The target is Transmembrane protein 14C from Sarcocystidae, possibly a single domain of it: MGLHHLAASSAAVLLAGGTAAYLKANSLPSLVGSAGLASTFMASTYFFTQTDHIGGASLMATLGGVATAAVGYRRYMVAAKPTVPVTLIVMGVLNTAYYGYQTLQFKDNM

The starting antibody Fv, numbered sequentially along each chain: VH: QVQLVQSGAEVKKPGASVKVSCKAFGYTFDYDVIHWVRQAPGQGLEWVGWILPGDGGTRYAQKFQGRVTMTRDTSISTAYMELSRLRSDDTAVYYCARNADDYVFYLDSWGQGTMVTVSS VL: DIQMTQSPSSVSASVGDRVTIACQASQYIGDDLNWYQQRPGKAPQLLIYAADNLESGVPSRFSGSGSGTDFTLTINSLQPEDFATYYCQQSFGPPFTFGGGTKLEIK

Predicted structure:
């Protein structure tokens, strides 16, 4: 499994979810918010696949993971529906843990 | 077209209970949260609580905890709010309203309101 | 509970005027602020959500701004149908409290 696969998958899920929310409710903030989070993972995927800055790409996905988990936690505290918040928390934690470890392994290749 | 239609006005005595209904049209009832908001005559708006019809999960403002019960019947797309041990200061228009957005909270569709008058 | 303070409580204005209504939260609420319009005898209607997002079908003369604790609803070039009461509501956490309202009257 390539280093970029989790980040790329996370971006795809965020874009699909934000698009679905927009189509259902015409909520532009839902689409913009999801796209914002997804952009960090897309940028990380770009640097993993197109550059040698593996540590930097890993750090970028780590920060995206933290932001995604924070958004998820915040939504969990106020939402009646747990599905989206829990998905964001789990996704954020997985990206933070996986790419946080990789950032330490590649700290000299930023 | 999303529409919420509420039951008619009620007059109750102190100590009684009232049950207000809210029937939903034009969307999938199970998936969108129904909020209840009240407005005493000449006053502002006050949040009472929510229900998610899909699982029946509820949350109530602390002020109403122990006196309010929110339920639903998904087979007829109808939400209910029951307020017990009524007092004169419960006299208000009670609104149901929908939040359809899973990411951002706002109340985009409102029922017409149900006047509940509590008087001896 | 998060308290929402609206000012002014009422304002008199003429058709064509620009009106600004303020809303202040007792704590940080990010962008989690909605604005509603209530015409006499009617249910509230959503105008603006998430501080500055205009609801579908709402005229562009309405705008929202602010973040954190201080928020503003601005109505450019008032129309006769805009004379109503306006409420802010925080959506940061339950209970989802409303401001006290601002009544906009014809001068």
């Amino acid at each position: 499994m390539g280093l970029h696969h989790l980040a790329a998958s996370s971006a795809a899920v965020l874009l699909a979810g934000g698009t679905a929310a927009y189509l259902k409710a015409n909520s532009l903030p839902s689409l913009v918010g999801s796209a914002g989070l997804a952009s960090t993972f897309m940028a990380s995927t770009y640097f993993f696949t197109q550059t040698d800055h593996i540590g930097g790409a890993s750090l970028m996905a780590t920060l995206g993971g933290v932001a995604t988990a924070a958004v998820g936690y915040r939504r969990y505290m106020v939402a009646a529906k747990p599905t989206v918040p829990v998905t964001l928390i789990v996704m954020g934690v997985l990206n933070t843990a996986y790419y946080g470890y990789q950032t330490l392994q590649f700290k000299d290749n930023m | 077209q999303v529409q919420l239609v509420q039951s008619g006005a009620e007059v109750k005595k102190p100590g009684a209970s009232v049950k207000v209904s809210c029937k939903a049209f034009g969307y999938t009832f199970d998936y969108d949260v129904i909020h209840w908001v009240r407005q005493a005559p000449g006053q502002g708006l006050e949040w009472v609580g929510w229900i998610l019809p899909g699982d029946g999960g509820t949350r109530y403002a602390q002020k109403f905890q122990g006196r309010v019960t929110m339920t639903r019947d998904t087979s007829i797309s109808t939400a209910y709010m029951e307020l017990s041990r009524l007092r004169s200061d419960d006299t208000a228009v009670y609104y149901c309203a929908r939040n359809a957005d899973d990411y951002v909270f706002y109340l985009d569709s409102w029922g017409q309101g149900t006047m509940v008058t509590v008087s001896s | 509970d998060i308290q929402m303070t609206q000012s002014p409580s009422s304002v008199s204005a003429s058709v064509g005027d620009r009106v600004t209504i303020a809303c202040q939260a007792s704590q940080y609420i990010g962008d989690d602020l909605n604005w509603y319009q209530q015409r006499p005898g009617k249910a509230p209607q959503l105008l603006i959500y998430a501080a500055d997002n205009l609801e579908s079908g709402v005229p562009s003369r309405f705008s929202g701004s602010g973040s954190g604790t201080d928020f503003t609803l601005t109505i450019n070039s008032l129309q006769p149908e805009d004379f109503a009461t306006y409420y802010c509501q925080q959506s940061f956490g339950p209970p989802f409290t409303f401001g006290g309202g601002t009544k906009l009257e014809i001068k």

All structures and outcomes here come from computed predictions, not from measurements.

With the starting design as the baseline, heavy-chain D101Y lowers predicted affinity for the target. In CDR-H3, Asp101 rests against target Ala25 and hydrogen-bonds to target Ser27. The tyrosine variant cannot be placed reliably, so its contacts are unknown, but a bulky neutral ring may be a poor substitute for a short acid.

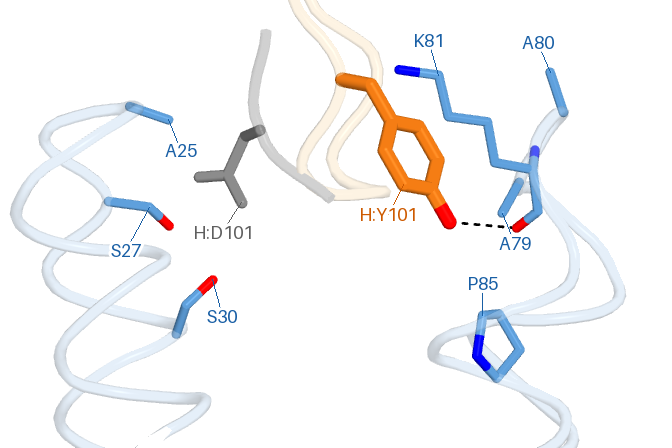
Heavy-chain D101Y is shown with the old side chain in gray, the new one in orange and target residues, including Ala25, Ser27 and Ser30, in blue. In every panel, a dashed line is a polar contact in that particular model; the discussion ignores those that don't recur across predictions.

Owing to heavy-chain D102E, the modelled complex weakens. Asp102, also in CDR-H3, forms salt bridges with target Lys24 and Lys81. Glutamate preserves the charge, which suggests that its extra length is the problem, although the variant yields no dependable structure to confirm this.

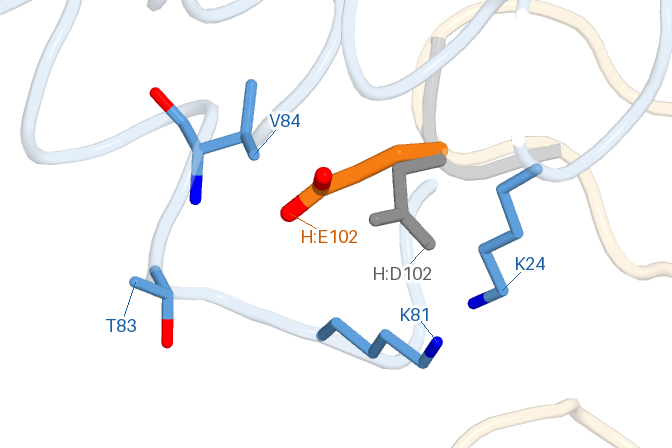
Heavy-chain D102E is overlaid on the earlier design's pose, near target Lys24 and Lys81.

The heavy-chain D32W variant is set against the starting design, and its predicted binding is inferior. Asp32 pairs with the same target lysines from CDR-H1. How the variant docks is uncertain, but tryptophan cannot form those salt bridges, a plausible cause of the loss.

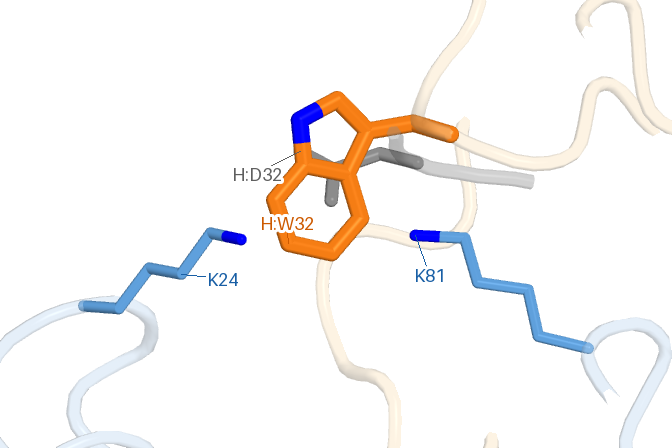
Heavy-chain D32W is shown with target Lys24 and Lys81.

Heavy-chain Y106E keeps predicted affinity at about the starting level. Either side chain at this CDR-H3 position only grazes target Ala25, so it probably contributes little. Heavy-chain Tyr103 loses a backbone hydrogen bond to target Arg75 without evident cost.

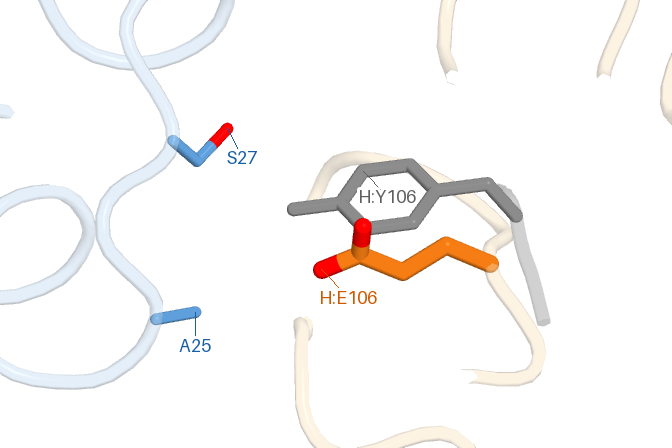
Heavy-chain Y106E is shown with target Ala25 and Ser27.

With heavy-chain L52A, the modelled complex stays about as strong as before. In CDR-H2, leucine lies against target Lys81, whereas alanine meets target Ala80, and heavy-chain Asp102 gains contact with target Val84. These changes may offset one another. The starting design remains the current lead.

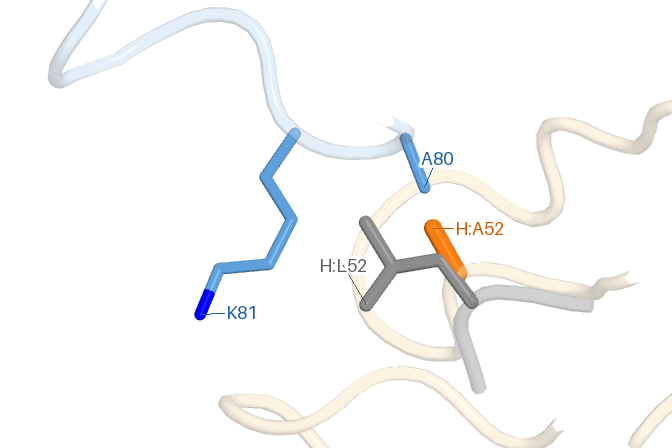
Heavy-chain L52A is shown with target Ala80 and Lys81.

Set against the current lead, the heavy-chain Y31E variant shows superior predicted binding. This CDR-H1 position keeps its backbone hydrogen bond to target Lys81 and adds a salt bridge with target Lys24. A negative charge probably suits these lysines better than an aromatic ring does. The edit is carried forward.

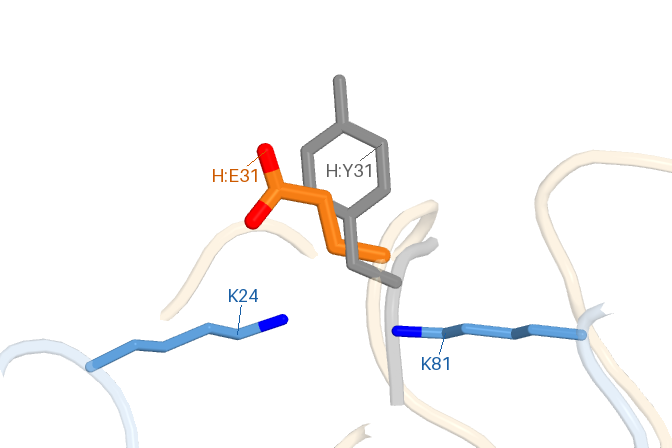
Heavy-chain Y31E is shown with target Lys24 and Lys81.

With this new lead as the baseline, heavy-chain E31D leaves predicted affinity about level. The shorter aspartate retains the backbone bond to target Lys81 but loses the bridge to target Lys24. The earlier gain may therefore reflect general charge attraction more than that particular bridge. Glu31 stays.

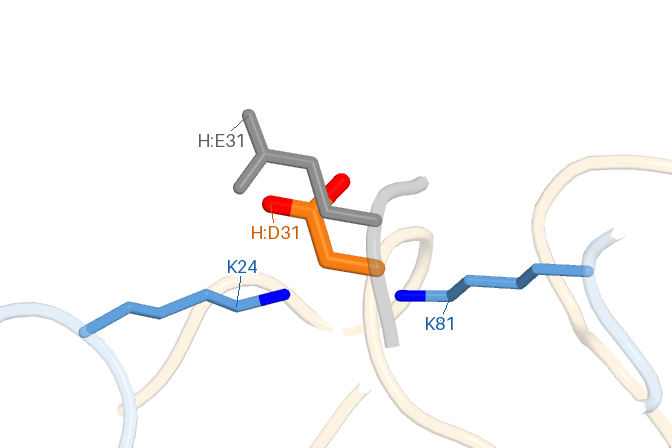
Heavy-chain E31D is shown with target Lys24 and Lys81.

After light-chain S56G, the modelled complex holds much as before. Ser56 in CDR-L2 only brushes target Asn26, and glycine makes no lasting contact, so there seems to be little to lose. The edit is not kept.

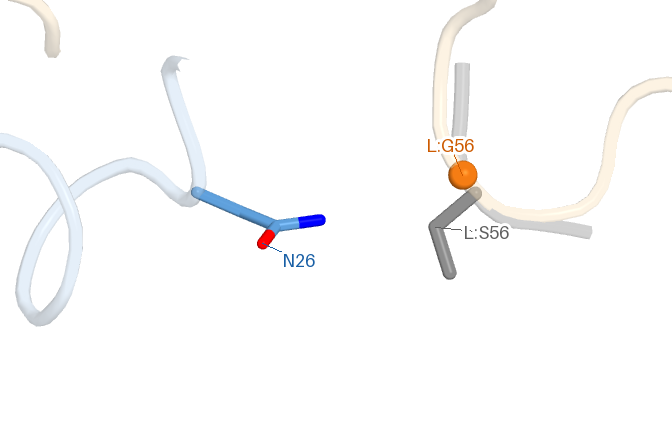
Light-chain S56G is shown with target Asn26.

The light-chain S56Y variant is essentially indistinguishable from the current lead in predicted binding. Despite its size, tyrosine finds no stable contact to replace the faint one with target Asn26. Heavy-chain Glu31 loses its bridge to target Lys24, again suggesting that this bridge is dispensable. The lead is unchanged.

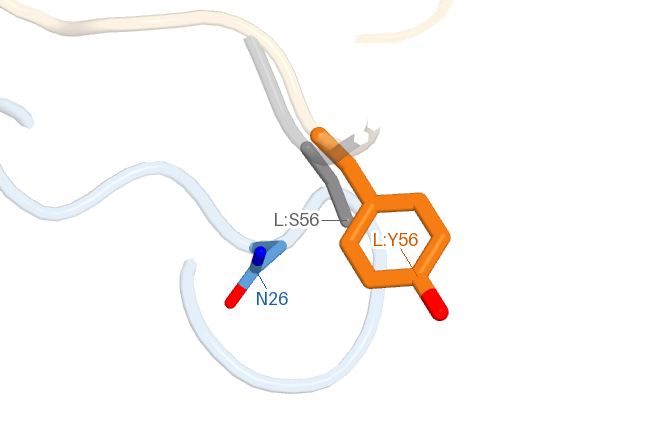
Light-chain S56Y is shown with target Asn26.

Relative to the current lead, light-chain P94V raises predicted affinity. Both proline and valine at this CDR-L3 position sit against target Val78, and the contact changes occur in the heavy chain. There, Trp50 gains contact with target Val78, Ala100 makes a backbone hydrogen bond to target Lys24, and Tyr103 bonds to the backbone of target Gly17. Meanwhile, heavy-chain Glu31 and Asp32 lose their bridges to target Lys24 and Lys81, respectively. Replacing the rigid proline may let the interface settle differently while preserving a hydrophobic contact. The edit is carried forward.

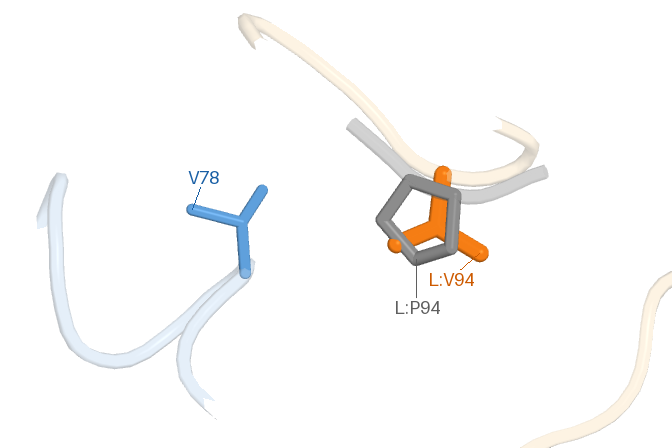
Light-chain P94V is shown with target Val78.

Owing to heavy-chain F105D, the modelled complex strengthens. Phe105 in CDR-H3 has no persistent partner on the target, whereas aspartate forms a salt bridge with target Arg75. Heavy-chain Asp102 also gains a backbone hydrogen bond to that arginine. These gains appear to outweigh heavy-chain Trp50 losing contact with target Val78 and Ala79, and heavy-chain Asp101 losing a hydrogen bond to target Ser30. The edit joins the lead.

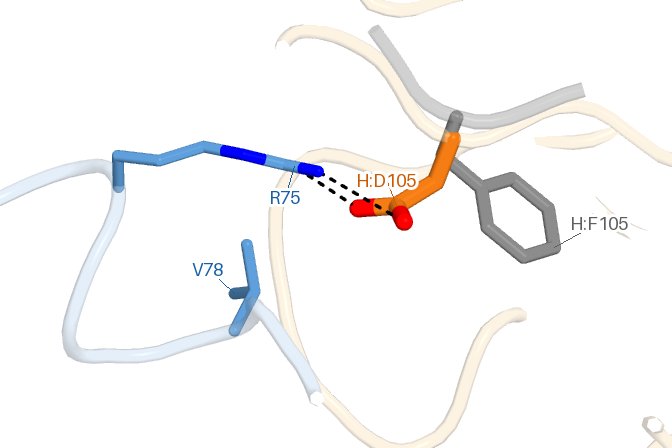
Heavy-chain F105D is shown with target Arg75 and Val78.

The heavy-chain R59S/light-chain F92Y variant is set against the current lead, and its predicted binding is comparable. In CDR-H2, serine gives up the hydrogen bond from Arg59 to the backbone of target Met77. In CDR-L3, tyrosine reproduces the packing and backbone hydrogen bond of Phe92 with target Arg74. Light-chain Val94 loses contact with target Val78. The trial cannot show whether the edits are each neutral or cancel out, and neither is kept.

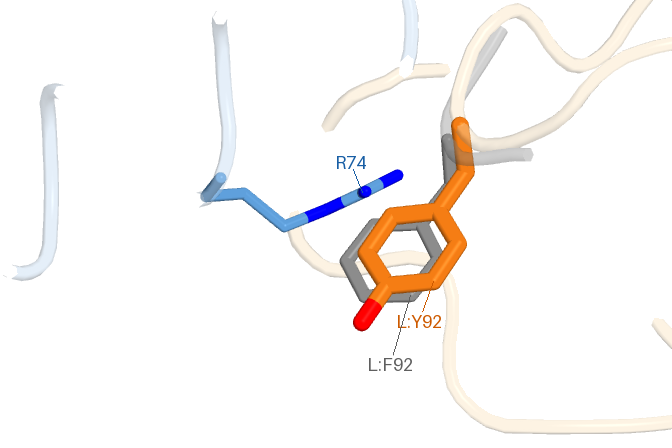
Light-chain F92Y is shown with target Arg74.

With the current lead as the baseline, heavy-chain D101N sharply lowers predicted affinity. Asparagine still touches target Ala25 and hydrogen-bonds to target Ser27. Light-chain Val94 parts from target Val78, but that also happens in the previous trial without a net penalty. The contacts thus do not explain the drop. Since the side chains are similar in size, the missing negative charge is a likely cause. Asp101 stays.

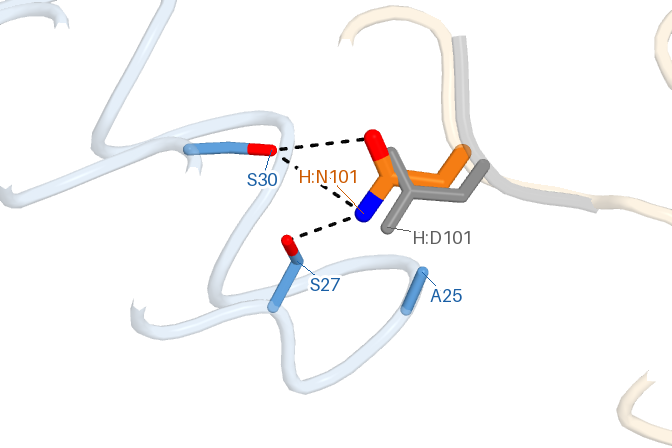
Heavy-chain D101N is shown with target Ala25, Ser27 and Ser30.

Owing to heavy-chain D101E/light-chain V94A, the modelled complex weakens greatly. Glu101 fails to hold target Ala25 and Ser27, Ala94 loses target Val78, and the antibody shifts on the target. Heavy-chain Asp32 switches its salt bridge from target Lys24 to Lys81, which heavy-chain Val33 now also touches. Heavy-chain Tyr103 loses its backbone bond to target Arg75, and light-chain Tyr49 leaves target Pro29. The longer acid may fit poorly, or alanine may be too small, but their effects cannot be separated. Both edits are dropped.

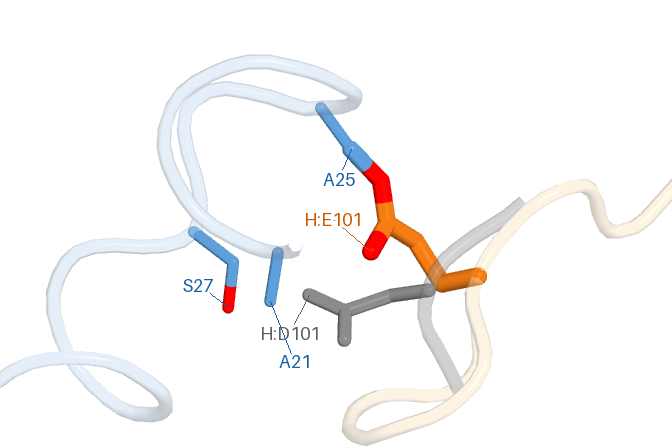
Heavy-chain D101E is shown with target Ala21, Ala25 and Ser27.

Compared with the current lead, the heavy-chain L52N/light-chain S56M variant has superior predicted binding. Asn52 trades leucine's packing against target Ala80 and Lys81 for a hydrogen bond to the Ala80 backbone. The long, flexible Met56 lies against target Asn26, where serine by now has no stable contact. Heavy-chain Val33 picks up target Lys81, while light-chain Val94 loses target Val78. Either edit or both could account for the gain, and both are kept.

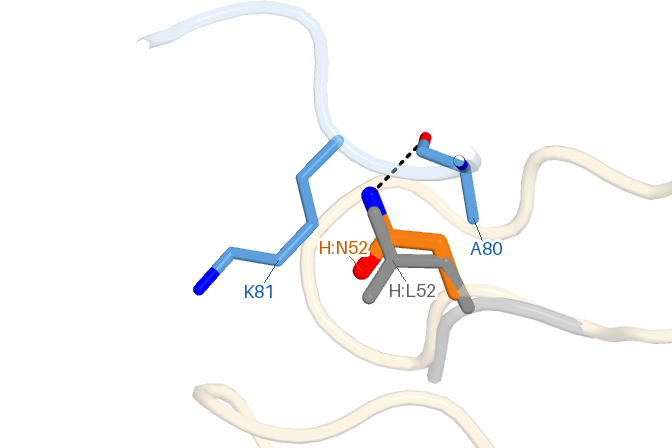
Heavy-chain L52N is shown with target Ala80 and Lys81.

The best design overall carries heavy-chain Y31E/L52N/F105D and light-chain S56M/P94V. Its interface is modelled with confidence, and it is predicted to bind far better than the starting design.

Its sequence is: VH: QVQLVQSGAEVKKPGASVKVSCKAFGYTFDEDVIHWVRQAPGQGLEWVGWINPGDGGTRYAQKFQGRVTMTRDTSISTAYMELSRLRSDDTAVYYCARNADDYVDYLDSWGQGTMVTVSS VL: DIQMTQSPSSVSASVGDRVTIACQASQYIGDDLNWYQQRPGKAPQLLIYAADNLEMGVPSRFSGSGSGTDFTLTINSLQPEDFATYYCQQSFGVPFTFGGGTKLEIK

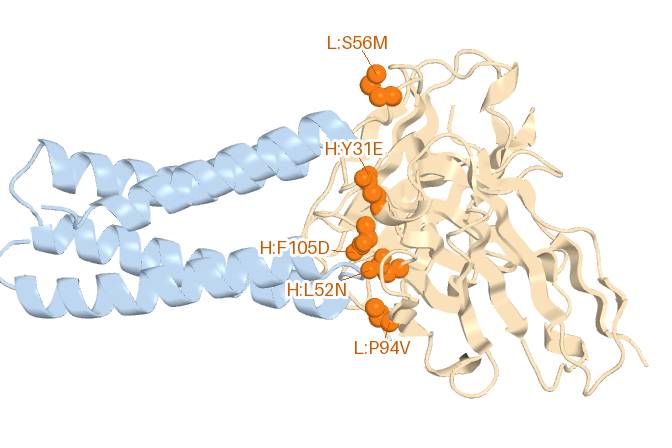
The final complex is shown with the target in pale blue, the antibody in pale orange and the side chains that differ from the start as orange spheres.

Against this target, the predictions favor acidic heavy-chain loops facing the basic residues. In the final model, heavy-chain Asp32 pairs with target Lys24, Asp102 with target Lys81 and Asp105 with target Arg75. Either acid serves at heavy-chain position 31, while heavy-chain position 101, beside target Ala25 and Ser27, fares best as aspartate.

Aromatic and hydrophobic side chains surround these charges. Heavy-chain Tyr103 meets target Ala21, Ser30 and Val84, heavy-chain Val33 and Trp50 cover target Ala79 to Lys81, and light-chain Tyr49 rests on target Pro29, although no trial edits these positions. Light-chain position 92 appears to accept phenylalanine or tyrosine against target Arg74. Valine is favored over proline at light-chain position 94, even though light-chain Phe96 is what covers target Val78 in the end. Heavy-chain Asn52 and light-chain Met56 are favored as a pair.

The predictions argue against removing the charge at heavy-chain Asp101, replacing heavy-chain Asp32 with a bulky aromatic, or lengthening heavy-chain Asp102. Lengthening heavy-chain Asp101 while shrinking light-chain Val94 is also strongly disfavored.